Interviewer: A phenylalanine on a loop, near a pair of tryptophans, marks this site on a resolvase/invertase-type recombinase catalytic domain-containing protein from Rhodobacterales.

The target sequence is: MSIIWGYILEAPGRPPLAKQREVMRALGVDMSEFGTCWHDKITKGSTRPRSQLTGRNDLLLAVMEGDKVVIAAPLCLGLSERDAAWLLAELAERKVEVTVNGDLDTIKPGDDHSDMLRRVASAHNVHHVRVAKAKARAKSK

The starting nanobody, numbered sequentially along its chain, is: EVQLVESGGGLVQAGESLRLSCAASGSISGIYMMGWYRQPPGKQREGVAAIITKELIQYAESVKGRFAISKANAKNTVYLQMNSLRPEDTAVYYCKVRAGNRVYWGQGTQVTVSS

Computed backbone of the complex, before any changes:
């Protein structure tokens, strides 16, 4: 018997909260109080995601072998490419299936992560370029 | 398929303590959450405290430091120790259990805190 968990990461460049919640409901996550969805909000980048993403830490404590985790977009896996790769490895270690919204297939325990890692890397590169452009515009004002 | 038996409610004065218990029986394999909710007079039911999976504990902000949830795993029983009770804690308290894709509720027990 498996539980469907969700994880919402509110941070710059990620989908809005309402959109992430829509994905969670659509994929069977219990969005009620004390439900199966964990949530972090970060207003700027962080070099210490494992200490700052306490909702994600709680998710990792909650999941059991055979459970499923739903994430709304590749950028919602973590605050950096390396951080996202770490989360995928931790979920694989726990033998948990991971679904990243309907743009991507489900990753089952034992599956190769290469395609998802490429998408994560691409999403972070695009985000990084956008942040750099926004900072340049702010300084020129 | 899961049966819940609640006990421990009653009438107390502000500042006093009560302990609620909820015993789960029947098809109890797959229980991953046991917790307490309350419905104050004229208000919606709200979460109070929960134990999720092994020992992850969550509390509503309004009860942190005053209430303590615990579990006796051998008995599949969850307890709510309610200390320093206030009139605003007056409510019907419900046990909730999640097992697989099913949710079970207890019958509710009245807690009344007079000033």
């Amino acid at each position: 018997m498996s539980i469907i968990w969700g994880y919402i990461l509110e941070a710059p460049g990620r989908p809005p909260l309402a959109k992430q919640r829509e994905v969670m409901r659509a994929l069977g996550v219990d969005m009620s109080e004390f439900g199966t969805c964990w949530h972090d909000k970060i207003t700027k980048g962080s070099t210490r995601p494992r200490s700052q993403l306490t909702g994600r830490n709680d998710l990792l404590l909650a999941v059991m072998e055979g459970d499923k985790v739903v994430i709304a977009a590749p950028l919602c896996l973590g605050l950096s490419e390396r951080d996202a790769a770490w989360l995928l490895a931790e979920l694989a270690e726990r033998k948990v299936e991971v679904t990243v919204n309907g743009d991507l297939d489900t990753i089952k325990p034992g599956d190769d992560h290469s395609d998802m890692l490429r998408r994560v890397a691409s999403a972070h590169n695009v985000h990084h370029v956008r942040v750099a452009k926004a900072k340049a515009r702010a300084k020129s004002k | 398929e899961v049966q819940l038996v609640e006990s421990g409610g009653g009438l107390v004065q502000a500042g006093e303590s009560l302990r609620l218990s909820c015993a789960a029986s029947g098809s109890i394999s797959g229980i991953y959450m046991m917790g307490w909710y309350r419905q104050p007079p004229g208000k919606q039911r709200e979460g109070v405290a929960a134990i999720i999976t092994k020992e992850l504990i969550q509390y509503a902000e309004s009860v942190k430091g005053r209430f303590a949830i615990s579990k006796a795993n051998a008995k599949n029983t969850v307890y709510l120790q309610m200390n320093s009770l206030r009139p605003e804690d007056t409510a019907v308290y419900y046990c909730k259990v999640r097992a697989g894709n099913r949710v079970y509720w207890g019958q509710g027990t009245q807690v009344t805190v007079s000033s």

How does it sit?

Designer: Its framework and CDR loops gather around that residue, the target's Phe34, while CDR2 also covers Trp5 and Trp38. All structures and binding outcomes here are computed, with no experiment behind them.

Interviewer: The binder's Thr53, in CDR2, rests on the target's Trp5 and Ala62. Does Thr53 to Phe improve binding?

Designer: No, predicted binding is worse, and no reliable pose emerges. The ring may be too bulky here.

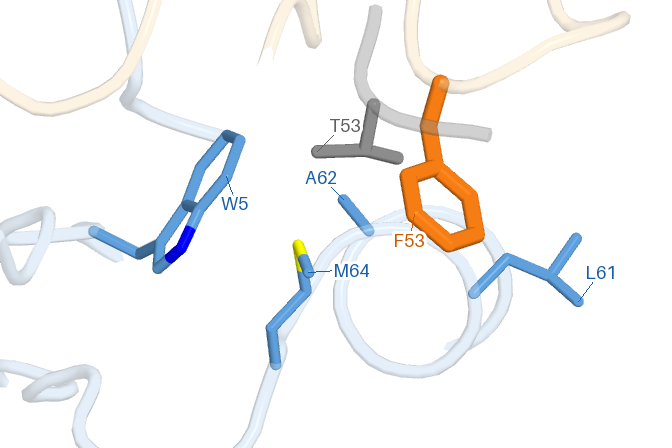
Thr53 to Phe near target Trp5, Leu61, Ala62 and Met64, with the old side chain gray, the new one orange and target residues blue. Here and below, any dashes link polar atoms that lie close in one sampled model; only those that persist from model to model count as bonds in the text.

Interviewer: CDR2's Leu56 contacts the target's Trp38, Asp58 and Ala62; Tyr59 has no steady partner. Is complex formation favoured by Leu56 to Asp with Tyr59 to Leu?

Designer: Disfavoured, in the prediction, with no dependable pose. A carboxylate might be repelled by the target's Asp58, though either mutation could be responsible.

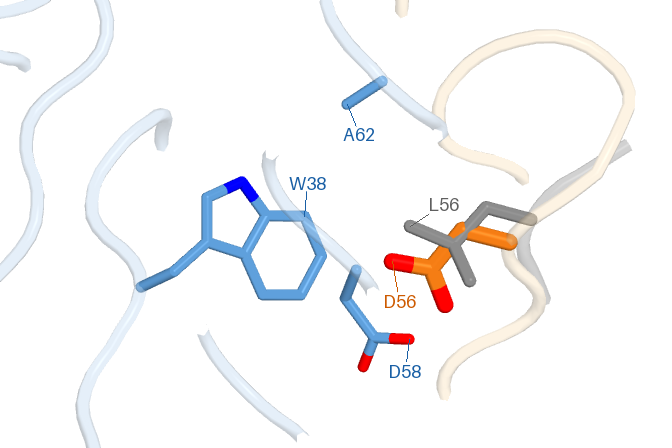
Leu56 to Asp, overlaid on the earlier pose, near target Trp38, Asp58 and Ala62.

Interviewer: The binder's Gln58 lies against the target's Phe34 and Trp38. Does Gln58 to Leu, with Leu56 to Glu, reduce affinity?

Designer: Yes, predicted affinity falls, and the placement is uncertain. Another acid replaces the leucine, so the same repulsion could apply, but the mutations can't be separated.

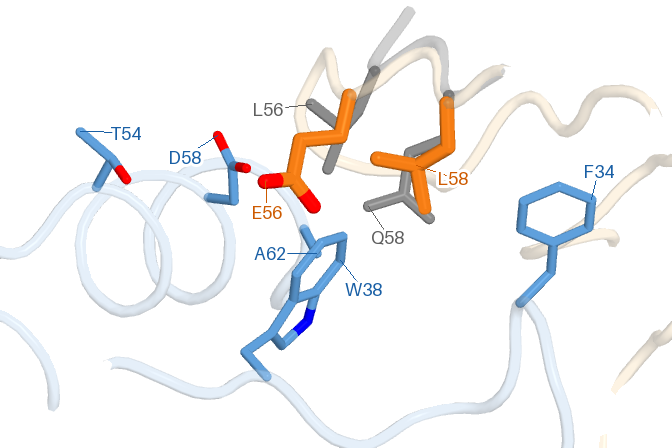
Leu56 to Glu and Gln58 to Leu, overlaid on the earlier pose, near target Phe34, Trp38 and Asp58.

Interviewer: CDR1's Tyr32 meets the target's Ile3 and Thr36, and CDR3's Gly100 grazes its Met1. Tell me if Tyr32 to Gly with Gly100 to Val compromises binding.

Designer: Yes, modelled binding suffers, without a convincing pose. Removing the ring may sacrifice packing, or valine may constrain CDR3.

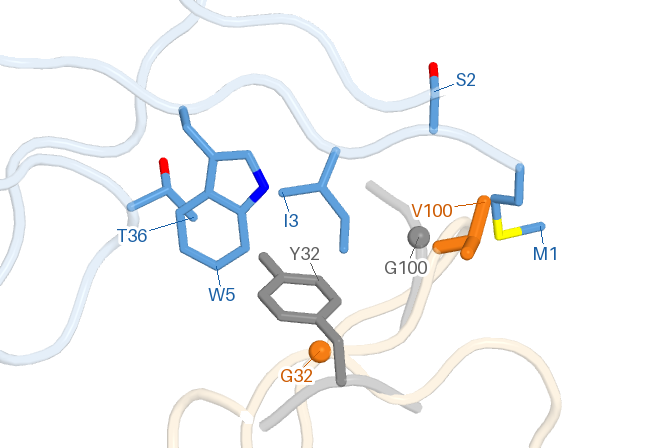
Tyr32 to Gly and Gly100 to Val, overlaid on the earlier pose, near target Met1, Ile3 and Thr36.

Interviewer: CDR1's Met33 leans on the target's Phe34. With Met33 to Ile, would the binder lose grip?

Designer: No, its predicted grip tightens, making this the best design so far. The pose shifts: Ile33 meets the target's Ile3 and Trp5, and the binder's Lys96 gains a salt bridge to target Asp30, where Arg98 now also packs. Binder Tyr32 leaves target Thr36, and Thr53 leaves Trp5. A compact, branched side chain probably suits this hydrophobic strand surface.

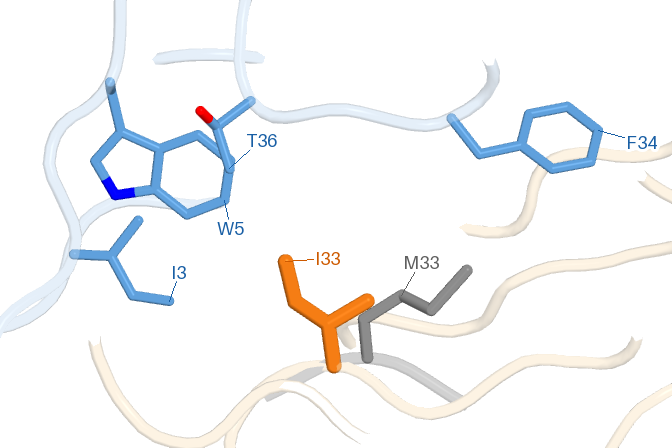
Met33 to Ile near target Ile3, Trp5, Phe34 and Thr36.

Interviewer: Keeping Ile33, does Ile52 to Leu improve binding? That CDR2 residue sits against the target's Trp5 and Trp38.

Designer: No, predicted binding is far worse, with no trustworthy pose. Leucine is the same size but branches further out, so shape seems to matter beside these rings.

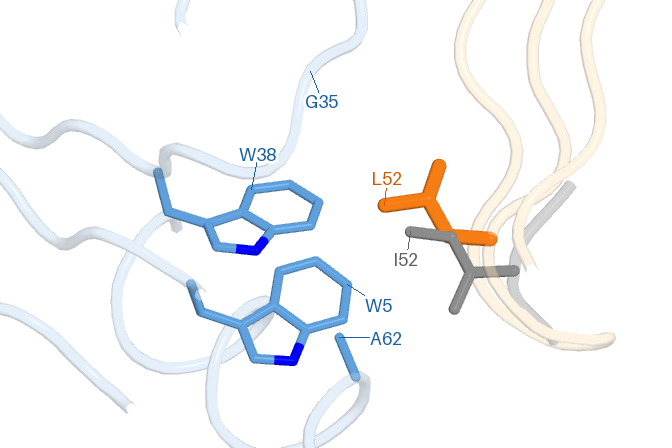
Ile52 to Leu near target Trp5, Trp38 and Ala62.

Interviewer: The binder's Thr53 now has no steady contact. Is complex formation favoured by Thr53 to Asn?

Designer: Strongly disfavoured, the prediction says. Asn53 hydrogen-bonds to the backbone of the target's Ala62 and touches Met64, but the binder's Leu56 loses target Leu61. The new contacts may come at the cost of neighbouring packing.

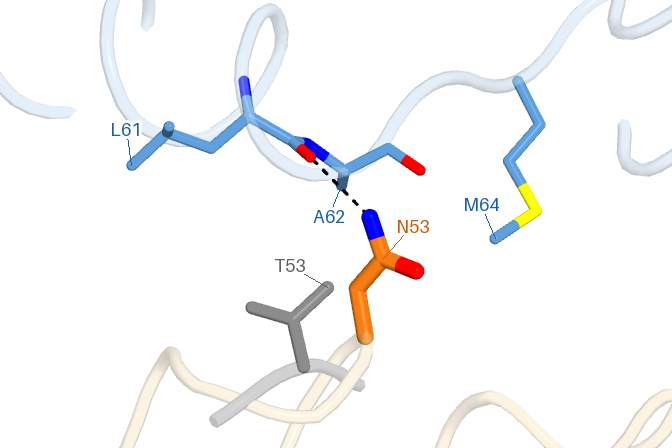
Thr53 to Asn near target Leu61, Ala62 and Met64.

Interviewer: The binder's Leu56 currently nestles among the target's Trp38, Asp58, Leu61 and Ala62. Does Leu56 to Phe reduce affinity?

Designer: Yes, predicted affinity drops sharply, and no clear pose remains. Being hydrophobic is apparently not enough; a rigid ring probably fits poorly between strand and helix.

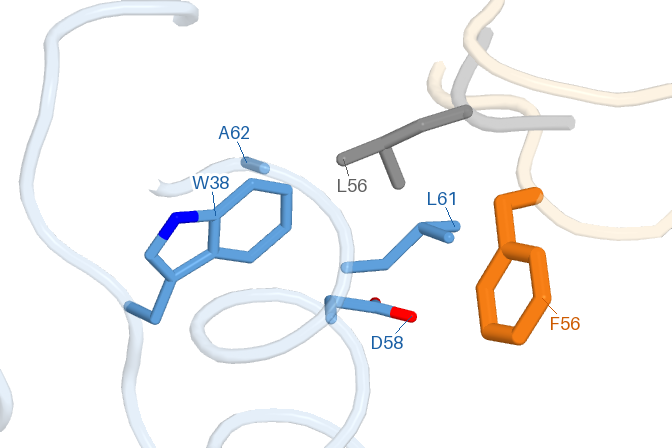
Leu56 to Phe near target Trp38, Asp58, Leu61 and Ala62.

Interviewer: CDR3's Asn101 brushes the target's Ser2, Ile3 and Ile4. Tell me if Asn101 to Phe, with the unengaged Thr53 to Gln, compromises binding.

Designer: Yes, computed binding weakens. In a shifted pose, Phe101 touches the target's Met1, while Gln53 reaches its Trp5 and Met64 and hydrogen-bonds to the Ala62 backbone. However, binder Ile33 loses target Trp5, and Leu56 loses Leu61 and Ala62. Those losses may outweigh the gains, though neither mutation alone can be blamed.

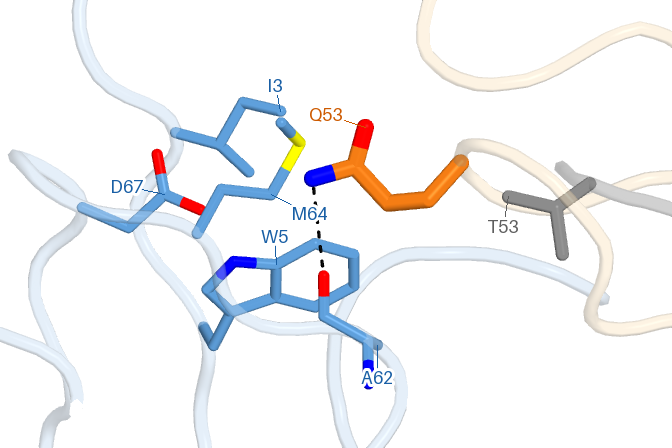
Thr53 to Gln, with the old binder overlaid on the new pose, near target Trp5, Ala62 and Met64.

Interviewer: The binder's Tyr32 now touches the target's Ile3 and Met64, while CDR3's Arg102 has no stable contact. Would Tyr32 to Arg with Arg102 to Val loosen the grip?

Designer: No, the predicted grip tightens greatly, and this becomes the best design so far. Arg32 keeps that packing, hydrogen-bonds to the target's Ala62 backbone and forms a salt bridge with its Asp67. Val102 stays unengaged. Arginine's long stem and charged tip seem suited to a hydrophobic patch with an acid beyond it.

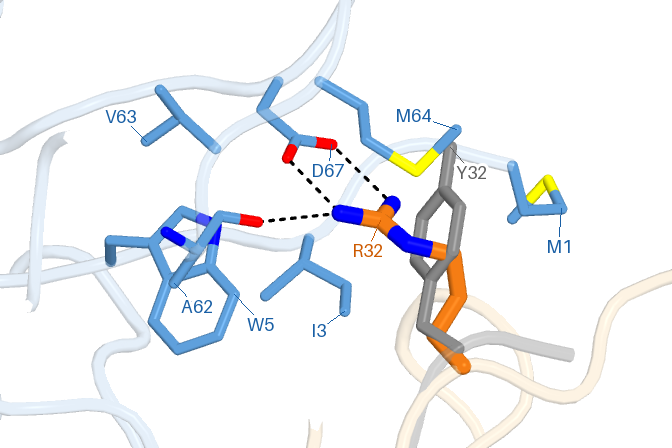
Tyr32 to Arg near target Ile3, Ala62, Met64 and Asp67.

Interviewer: Carrying both forward, does Ile28 to Thr improve binding? That CDR1 residue has no lasting target contact.

Designer: No, predicted binding stays about the same, so Ile28 remains. Thr28 has no partner either. The binder's Arg32 loses its hydrogen bond to target Ala62, suggesting that bond is dispensable.

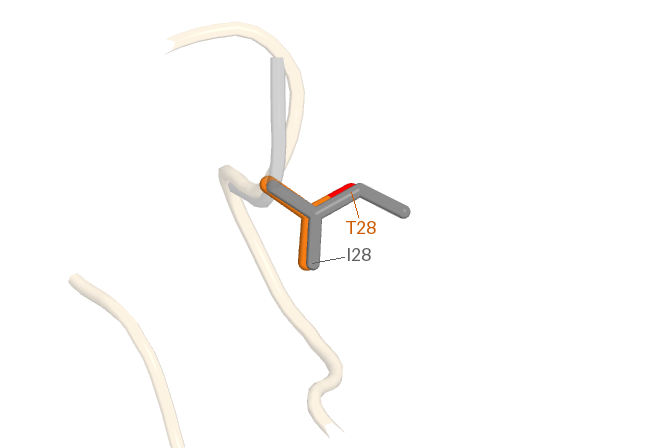
Ile28 to Thr, with no target residue close enough to draw.

Interviewer: Binder Arg32 pairs with target Asp67, and Leu56 lies between target Trp38 and the helix. Is complex formation favoured by Arg32 to Asn with Leu56 to Tyr?

Designer: Heavily disfavoured in the model, with no settled pose. Asparagine lacks the charge and tyrosine brings another ring, so either could hurt.

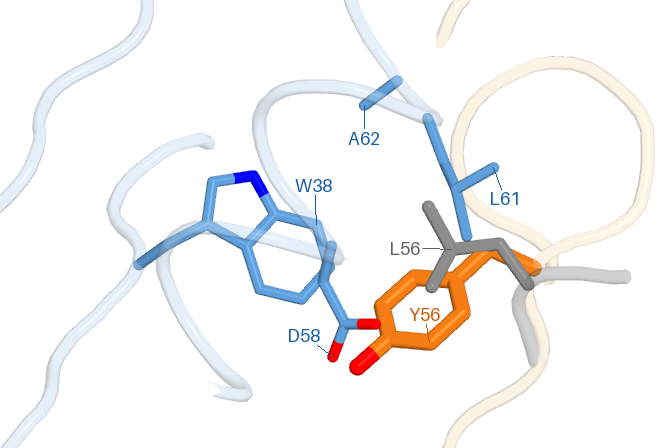
Leu56 to Tyr, overlaid on the earlier pose, near target Trp38, Asp58, Leu61 and Ala62.

Interviewer: Does Arg32 to Ser alone, at that contact with the target's Ile3, Ala62, Met64 and Asp67, reduce affinity?

Designer: Yes, predicted affinity falls steeply. The serine retains only target Ile3. Binder Thr53 gains target Ala62, but Ile52 loses it, and Ile33 loses Ile3 and Trp5. The arginine may help seat its neighbours.

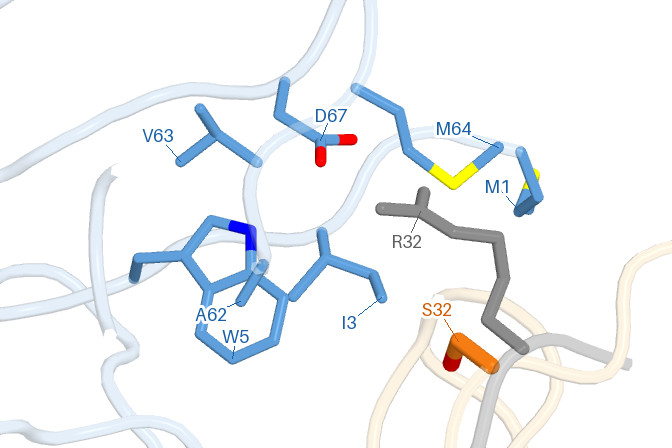
Arg32 to Ser near target Ile3, Ala62, Met64 and Asp67.

Interviewer: The binder's Tyr59 just skims the target's Phe34. Tell me if Tyr59 to Asp compromises binding.

Designer: No, predicted binding is essentially intact, and Tyr59 stays. Aspartate makes the same glancing contact, so this side chain probably contributes little.

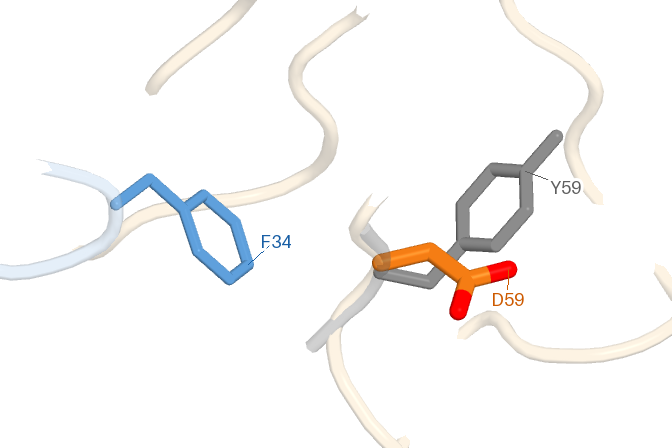
Tyr59 to Asp near target Phe34.

Interviewer: The binder's Ile33 presses on the target's Ile3 and Trp5. Would Ile33 to Val loosen the grip?

Designer: No, the expected grip is about the same, and Ile33 is kept. Valine touches both only lightly, so the branched shape may matter more than close packing.

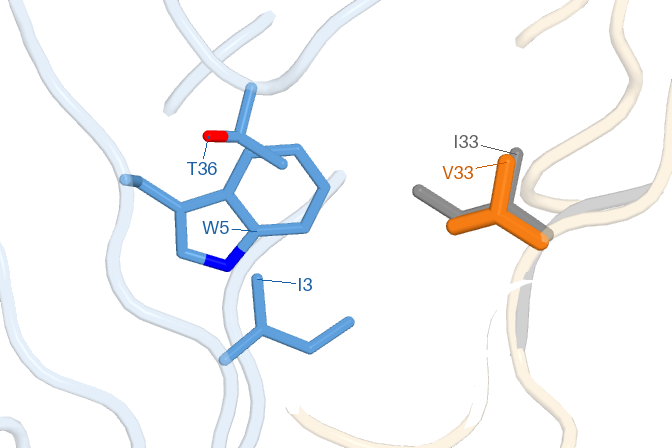
Ile33 to Val near target Ile3, Trp5 and Thr36.

Interviewer: Binder Arg32 reaches target Asp67, and Gln58 contacts target Phe34 and Trp38. Does Arg32 to Ile with Gln58 to Leu improve binding?

Designer: No, predicted binding is much worse, and the pose is unresolved. Isoleucine cannot form the salt bridge, which may be explanation enough; the leucine's share is unknown.

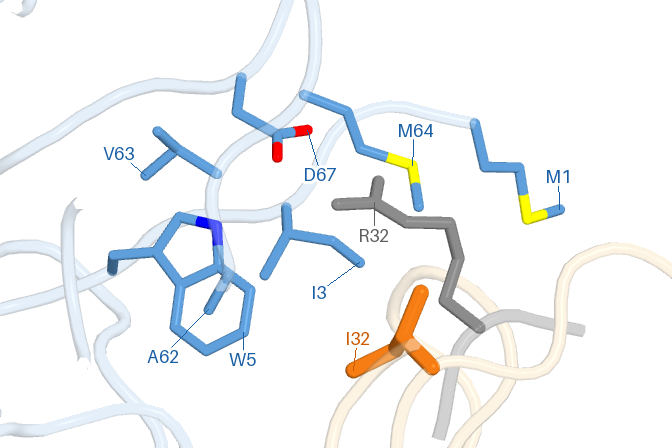
Arg32 to Ile near target Ile3, Ala62, Met64 and Asp67.

Interviewer: Is complex formation favoured by Arg32 to Tyr, returning the starting residue to that spot by the target's Met64 and Asp67?

Designer: Strongly disfavoured, as modelled. Tyrosine packs against the target's Ile3 and Met64 and hydrogen-bonds to its Met1 backbone, but the salt bridge is gone, and binder Gln58 loses target Trp38. Val102 is still present, so this variant ties the earlier gain to arginine.

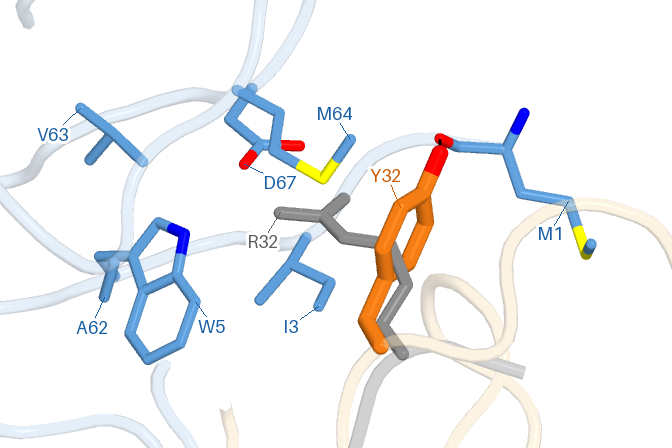
Arg32 to Tyr near target Met1, Ile3, Met64 and Asp67.

Interviewer: Which design is best overall?

Designer: The one carrying Tyr32 to Arg, Met33 to Ile and Arg102 to Val, with a confidently modelled interface and far better predicted binding than the start.

Its sequence is: EVQLVESGGGLVQAGESLRLSCAASGSISGIRIMGWYRQPPGKQREGVAAIITKELIQYAESVKGRFAISKANAKNTVYLQMNSLRPEDTAVYYCKVRAGNVVYWGQGTQVTVSS

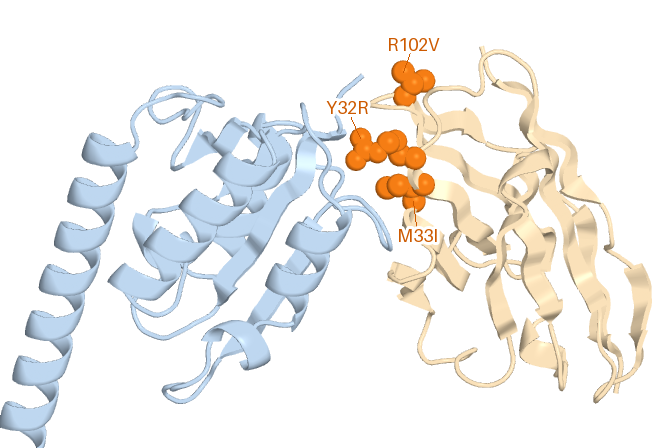
The final complex, with the target pale blue, the binder pale orange and side chains that differ from the start as orange spheres.

Interviewer: What does this target want from a binder?

Designer: The predictions favour arginine at binder position 32, reaching across the target's Ile3 and Met64 to Asp67, and isoleucine or valine at 33, facing Ile3 and Trp5. Against the target's Trp38 and neighbouring helix, they favour the binder's Ile52 and Leu56.

The binder's Ala50 and Gln58 cover target Phe34, Tyr37 and Gly47 hydrogen-bond to target Glu33, and Lys96 and Arg98 pair with target Asp30, though none of these is varied alone. Binder positions 28 and 59 look tolerant.

The predictions discourage uncharged residues at binder position 32, leucine at 52, anything larger than threonine at 53, and rings or, less certainly, acids at 56.